The target is a DUF1971 domain-containing protein from Sneathiella.

Target sequence: MADPFQNLTKYSETPVFTEKSVPKSLQAAHSTKPGVWGKLCVLTGGLEFVLEAPVPVATFIQSGNHAVIEPTVRHHVQVTQPVTFKVEFYRG

Starting nanobody, numbered sequentially along the chain: EVQLQASGGGLVQAGGSLRLSCAASRSIRSFIAMGWYRQAPGKQRELVASILSGGFEIYPDSVKGRFAISRDNAENTVYLQMNSLKPEDTAVYYCNTEDRNGDDFWGQGTQVTVSS

Predicted starting complex, target first:
């Protein structure tokens, strides 16, 4: 799979969140605007990244890894253990 | 302590528009997330829109394409533009902010009523 961010431009990012500071909105099902990609980068610990799809699919993302947030795809995060992470935003 | 004053609610016919405002008692640059939630009688409070530090906007499917969140840092105010309103949008709308420590703050709420 080609790197989906290779031909995109980062234009923004969130501050670093922790298990204590993760916004409620990220933990509810939501999606990005058309054309907006997200790169959810786990810096320490880990979290569950949940794609809502017709059947929810959860993937645990550990430090040093990231989740890809495709435009308009519904998702949320579940935070049940210590973690630090941020989201970087990209567009073409 | 943070005080949030929500305003702009009212009665509107289906298909109409309203703009909600939430004035904060301190700089909104200090928050990591700002947003709007709503609660209809007998229902759970639900997310309507959120804007994260850095400008990322979050919407559930039920309002996506109809509602837009924005902010004015100079006025310490967060806005919700609501277009193409439907009767099911009838609720009390609350603004919320969250800080780096995980503390969150809530306004009093403003009633939005959409008649068919």
């Amino acid at each position: 799979m080609a790197d989906p961010f290779q031909n995109l431009t980062k234009y923004s990012e969130t501050p670093v969140f922790t298990e204590k500071s993760v916004p409620k909105s990220l933990q509810a099902a939501h999606s990005t605007k058309p054309g907006v990609w997200g790169k959810l980068c786990v810096l320490t610990g880990g979290l569950e990244f949940v794609l809502e799809a017709p059947v929810p699919v959860a993937t645990f993302i550990q430090s040093g890894n990231h989740a890809v947030i495709e435009p308009t795809v519904r998702h949320h995060v579940q935070v049940t253990q210590p973690v630090t992470f941020k989201v970087e935003f990209y567009r073409g | 302590e943070v005080q949030l004053q929500a305003s702009g609610g009212g009665l509107v016919q289906a298909g109409g528009s309203l703009r909600l405002s939430c004035a904060a008692s301190r700089s909104i640059r200090s928050f990591i997330a700002m947003g709007w939630y709503r609660q209809a009688p007998g229902k759970q409070r639900e997310l309507v829109a959120s804007i994260l530090s850095g400008g990322f906007e979050i919407y559930p499917d039920s309002v996506k394409g109809r509602f837009a969140i924005s902010r004015d840092n100079a006025e310490n105010t967060v806005y919700l533009q609501m277009n193409s309103l439907k009767p099911e949008d009838t609720a009390v709308y609350y603004c919320n902010t969250e800080d780096r420590n995980g503390d969150d703050f809530w306004g009093q709420g403003t009633q939005v009523t959409v008649s068919s």

All structures are computed rather than measured, as is every judgment of whether a mutation strengthens, weakens or maintains binding.

## Round 1: F56Y

The CDR2 mutation F56Y leaves the modelled interface essentially unchanged. The binder's F56 rests against T32 and F89 of the target, and tyrosine keeps the same partners. Its added hydroxyl forms no hydrogen bond with the target, which suggests that this patch offers mainly nonpolar contact. The starting design remains the incumbent.

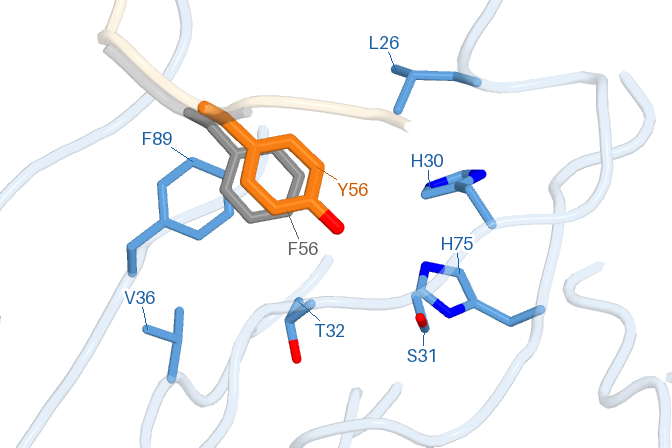
F56Y near target L26, T32, V36 and F89, with the old side chain in gray, the new one in orange and target residues in blue. Dashes in these pictures mark polar contacts in a single prediction; the text goes by what most predictions agree on, which may be fewer bonds.

## Round 2: Y59P

With Y59P, also in CDR2, the modelled interface deteriorates. The original tyrosine only grazes target H30, S31 and K33, and the proline variant cannot be placed reliably enough to read its contacts. Proline removes both the aromatic ring and the backbone NH while restricting the chain's geometry, any of which could matter here. The mutation is discarded.

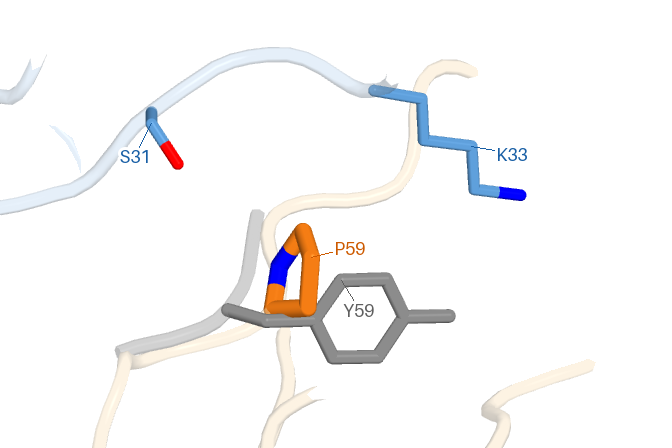
The Y59P site beside target S31 and K33.

## Round 3: I58L

I58L, in CDR2, is predicted to stabilize the complex. Both isomers lie against target S25, L26 and H30, so the differences appear among their neighbors. The binder's Y59 gains a backbone-to-backbone hydrogen bond with target S31, F56 reaches target V36, and E57 settles against target K33, although framework Y37 loses contact with target K24.

Leucine branches one carbon farther from the backbone than isoleucine, and this may let the adjoining segment sit more closely on the target. The I58L design becomes the incumbent.

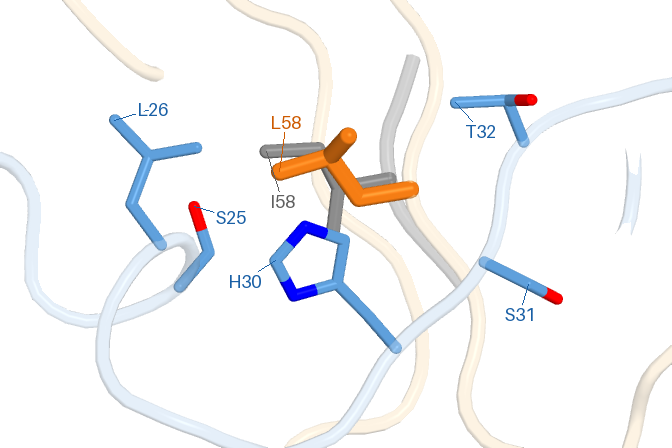
I58L among target S25, L26, H30, S31 and T32.

## Round 4: S53G

Removing a CDR2 side chain through S53G is computed to be favorable. The serine leans on target P15, whereas glycine makes only glancing contact with target E13, T14 and P15. Direct contacts therefore do not explain the gain. Glycine may allow an easier backbone conformation next to the binder's G54, which hydrogen-bonds to target S12. The mutation is retained, making I58L/S53G the incumbent.

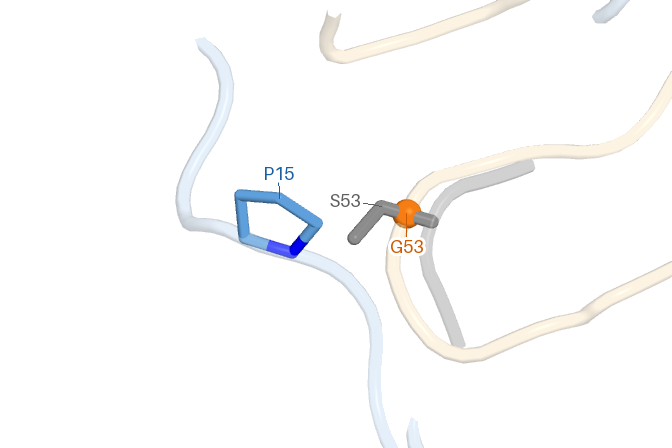
The S53G site next to target P15.

## Round 5: E98F

The modelled interface deteriorates sharply with E98F in CDR3. The glutamate lies along target P23 and K24, forming a salt bridge with the lysine and a hydrogen bond to its backbone. Phenylalanine instead contacts target S21, V22 and P23. The binder also loses the N96 hydrogen bond to K24 and the contact of W106 with that lysine.

The new nonpolar surface appears to be poor compensation for dismantling the polar network around K24. The incumbent keeps E98.

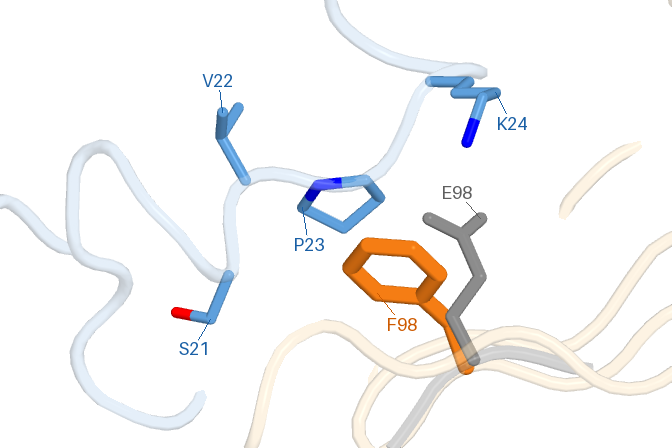
E98F alongside target S21, V22, P23 and K24.

## Round 6: I32M

In CDR1, I32M is computed to be roughly neutral. The incumbent's isoleucine touches target P15, F17 and S21, while methionine keeps P15 and F17 but leaves S21. A flexible, unbranched side chain seems to cover the proline and phenylalanine about as well as a branched one. With no advantage to the change, I32 stays.

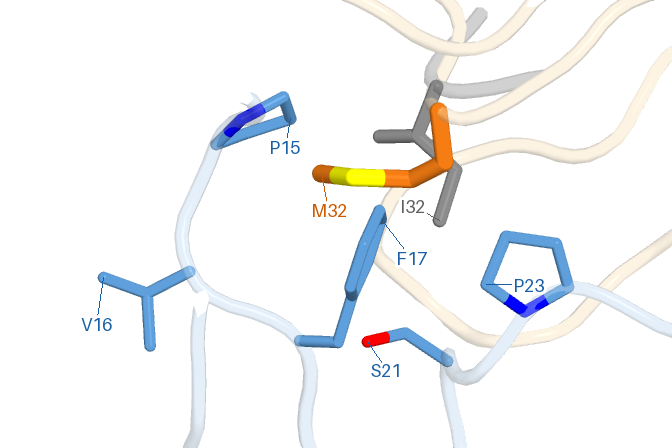
I32M facing target P15, F17, S21 and P23.

## Round 7: G54L

G54L is predicted to destabilize the complex severely. This CDR2 glycine hydrogen-bonds through its backbone to S12, in a strand of the target. Leucine makes no persistent contact with the target, and the binder's L58 also loses its contact with target L26.

The position probably needs either the small size of glycine or its backbone freedom, and the disturbance appears to spread along CDR2. The mutation is rejected.

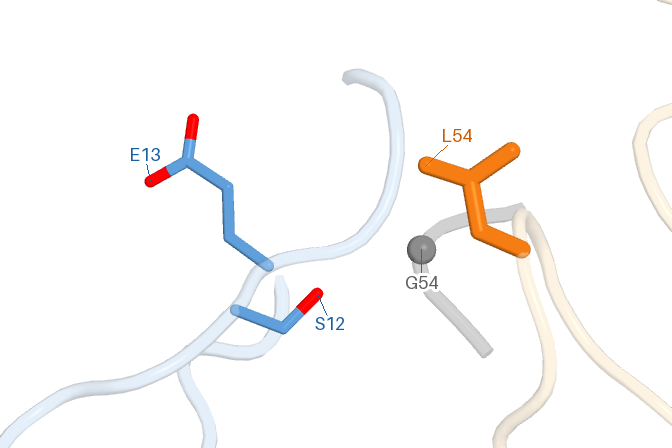
The G54L site beside target S12 and E13.

## Round 8: I32V

Shortening the CDR1 side chain with I32V makes no appreciable difference to the modelled interface. Like methionine, valine retains target P15 and F17 and gives up S21. The similar results for all three residues suggest that nonpolar contact with P15 and F17 is what matters here, with some latitude in size and shape. The incumbent is unchanged.

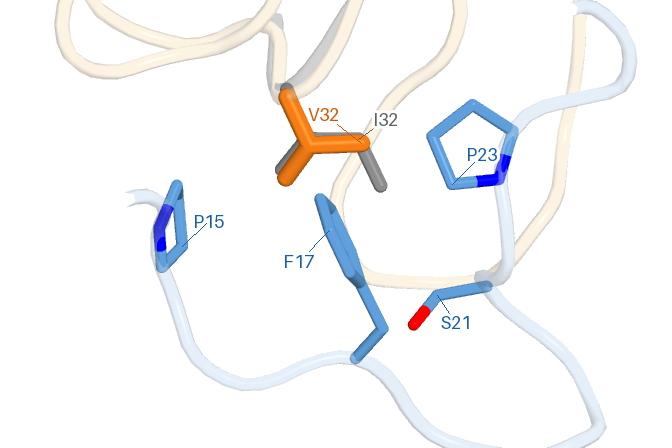
I32V near target P15, F17, S21 and P23.

## Round 9: G102P

The CDR3 mutation G102P is computed to be unfavorable. Glycine just brushes target K20 and S21, and proline makes fuller contact with both, but the binder's N96 no longer hydrogen-bonds to target K24. Replacing glycine may alter the course of CDR3 at a cost greater than the added contact repays. G102 is kept.

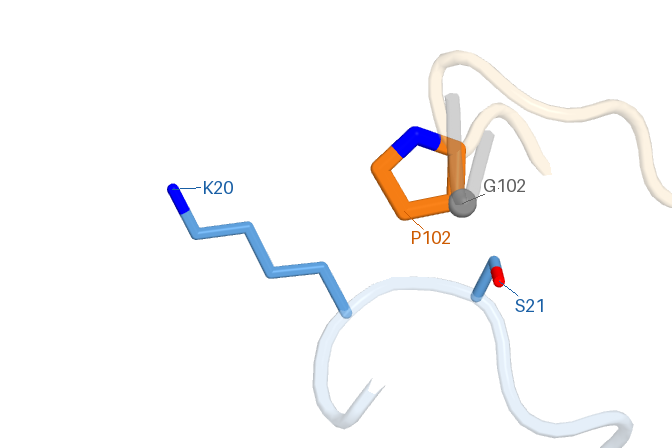
G102P opposite target K20 and S21.

## Round 10: N96Y

N96Y, at the base of CDR3, is predicted to destabilize the complex strongly. Asparagine hydrogen-bonds to target K24, whereas tyrosine has only marginal contact with target S25. The binder's W106 also loses K24, although I32 gains contact with target P23.

A compact amide is well suited to accepting a hydrogen bond from lysine, and the much larger ring probably cannot fit the same arrangement. The incumbent retains N96.

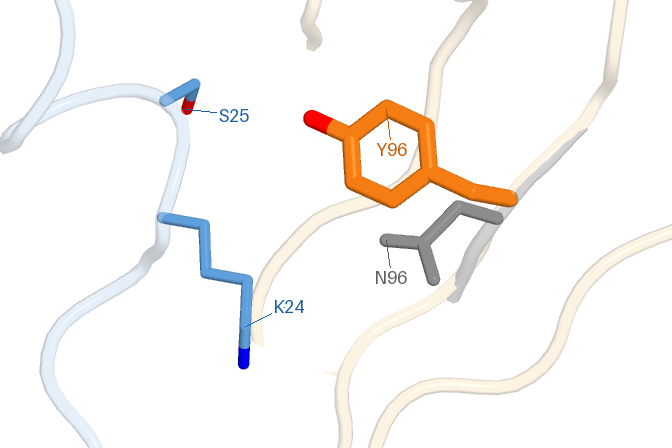
N96Y next to target K24 and S25.

## Round 11: L58I

When L58I restores the original CDR2 residue, now in the presence of G53, the modelled interface deteriorates. The side chain still meets target S25, L26 and H30, but the backbone hydrogen bond between the binder's Y59 and target S31 disappears. That bond arrives with leucine in round 3 and departs with it here, supporting the inference that position 58 acts partly by positioning the adjacent backbone. L58 stays.

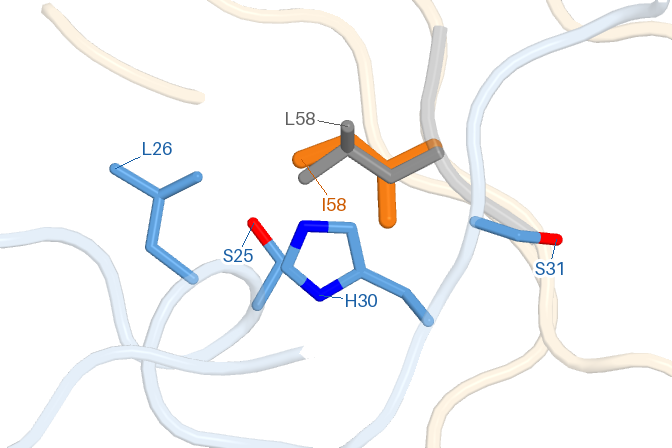
L58I among target S25, L26, H30 and S31.

## Round 12: D104L

D104L in CDR3 is computed to be highly unfavorable. Aspartate forms a salt bridge with target K24, and leucine, although it still touches the lysine, cannot complement its charge. In addition, the binder's N96 loses its hydrogen bond to K24, and E98 no longer lies snugly against target P23 and K24.

As in rounds 5 and 10, replacing one polar partner of this lysine disturbs other contacts with it, so the group appears to work as a unit. The mutation is not adopted.

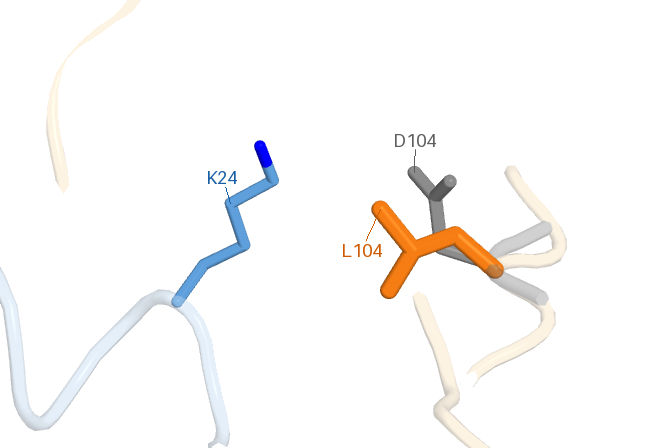
The D104L site beside target K24.

## Round 13: F56L

The modelled interface improves with F56L in CDR2. The incumbent's phenylalanine contacts target T32, V36 and F89, while leucine keeps T32 and F89 but no longer reaches V36. The contacts alone do not account for the improvement.

Since tyrosine is neutral here in round 1, one possible reading is that an aromatic ring is unnecessary and a smaller aliphatic group fits more comfortably. I58L/S53G/F56L becomes the incumbent.

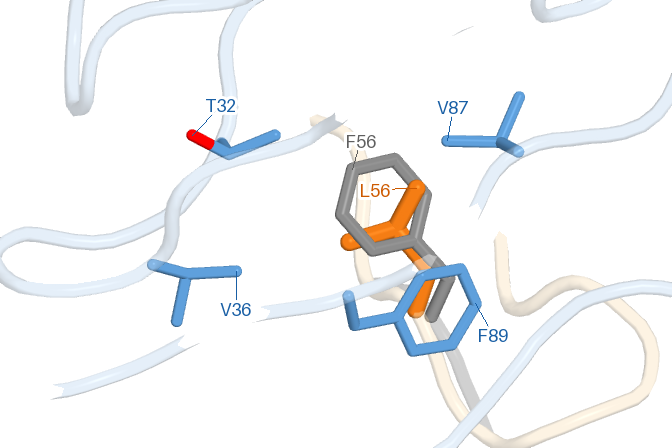
F56L near target T32, V36, V87 and F89.

## Round 14: Y59H

Y59H is predicted to destabilize the complex. In the incumbent, this CDR2 tyrosine rests on target K33 and shares a backbone hydrogen bond with target S31. Histidine preserves the backbone bond but loses K33, and framework K64 of the binder loses its own hydrogen bond to S31.

The side chain thus seems to matter as well as the backbone. Tyrosine's larger ring may be better able to cover the aliphatic stem of K33, a surface that proline would also struggle to reach. Y59 is retained.

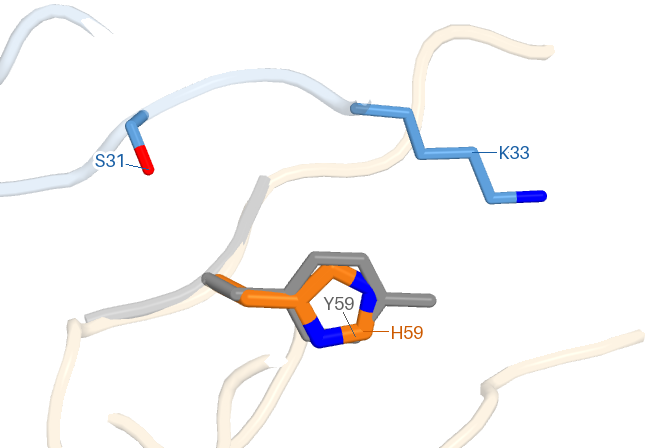
Y59H beside target S31 and K33.

## Round 15: S50L

With S50L in CDR2, the modelled interface deteriorates greatly. The binder's serine hydrogen-bonds to S25, in a helix of the target. The leucine variant has no dependable modelled arrangement, so its contacts cannot be interpreted. Loss of the hydroxyl and crowding by a larger side chain are both plausible causes, and this mutation does not separate them. The incumbent stands.

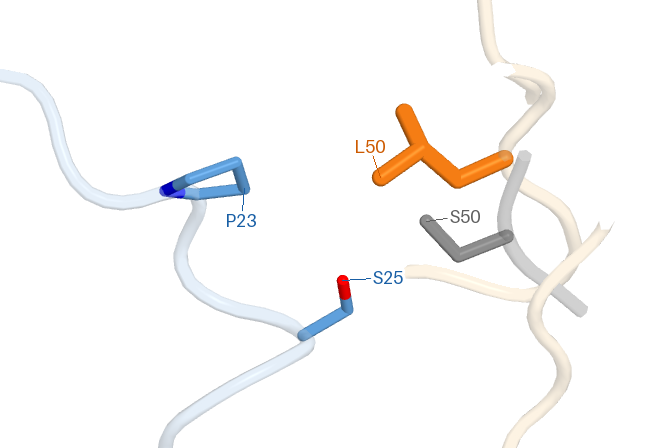
The S50L site near target P23 and S25.

## Round 16: G102Q

Placing a polar side chain in CDR3 through G102Q is computed to be unfavorable. Where glycine only skims target K20 and S21, glutamine lies against K20 without forming a hydrogen bond to it. The contacts give no clear cause for the decline. Because glutamine lacks the rigidity of proline, however, the shared problem may simply be the loss of glycine. The mutation is set aside.

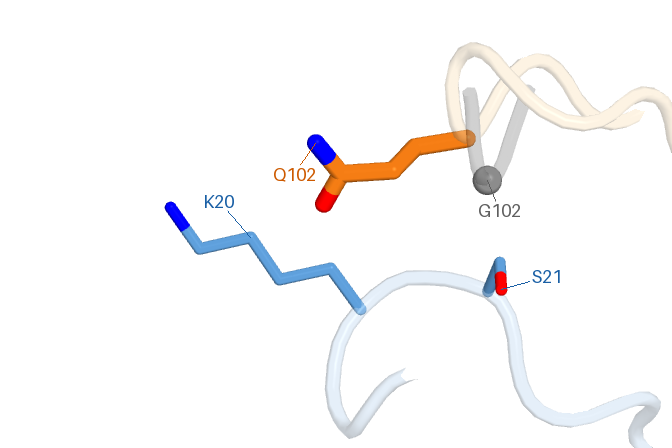
G102Q facing target K20 and S21.

## Round 17: G102L

G102L is predicted to destabilize the complex markedly, even though leucine turns the slight CDR3 contact with target K20 and S21 into a closer one. Proline, glutamine and leucine all add contact, and all fare worse than glycine. This suggests that the loop needs glycine's flexibility or lack of bulk. Leucine may pay a further price for placing a hydrophobic group beside polar residues. The incumbent keeps G102.

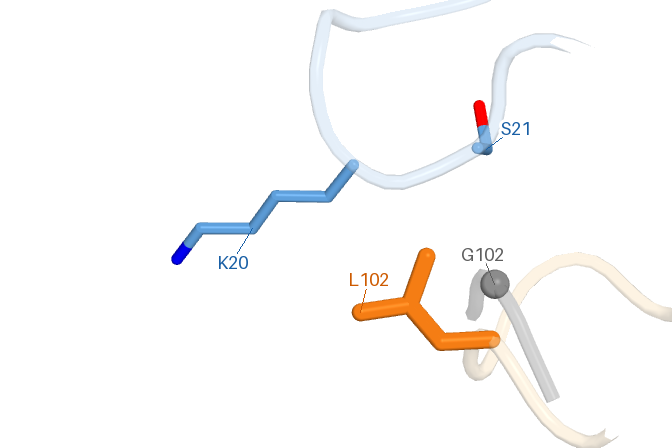
G102L alongside target K20 and S21.

## The resulting design

The best design overall carries S53G/F56L/I58L, all in CDR2. It is computed to be far more favorable than the starting nanobody, and its interface is predicted with confidence.

Final sequence: EVQLQASGGGLVQAGGSLRLSCAASRSIRSFIAMGWYRQAPGKQRELVASILGGGLELYPDSVKGRFAISRDNAENTVYLQMNSLKPEDTAVYYCNTEDRNGDDFWGQGTQVTVSS

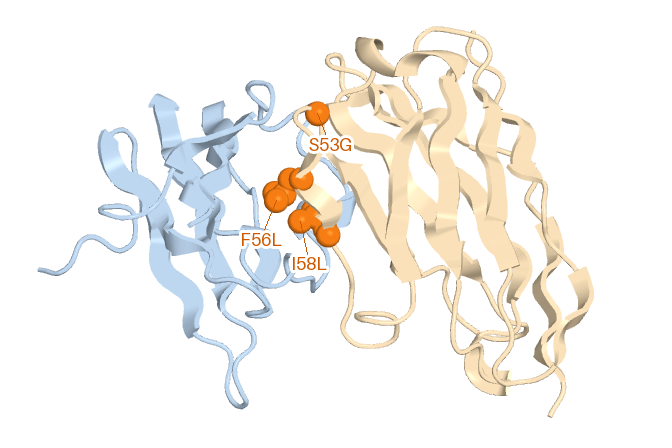
The final complex, with the target in pale blue, the binder in pale orange and the side chains changed by S53G/F56L/I58L as orange spheres.

## What the target wants from a binder

The predictions favor a polar, negatively charged setting for target K24. The binder supplies salt bridges from E98 and D104 and a hydrogen bond from N96, with Y37 and W106 alongside. On the same target helix, S25 is served by the small hydroxyl-bearing S50. Each bulky replacement tested at binder positions 50, 96, 98 and 104 carries a large predicted penalty.

Along CDR2, the models prefer leucine at position 56, against target T32 and F89, and at position 58, against target S25, L26 and H30. They favor tyrosine at 59, with its backbone bonded to target S31 and its ring on target K33. The E57 salt bridge to target K33 and the D61 salt bridge to target R74 are present in both the starting and final models, although neither is tested by mutation. In CDR1, position 32 accepts isoleucine, methionine or valine against target P15 and F17.

Finally, the predictions favor glycine at binder positions 53, 54 and 102, with G54 offering its backbone to target S12. They argue against filling these positions to gain contact, and against trading the polar partners of target K24 and S25 for hydrophobic bulk.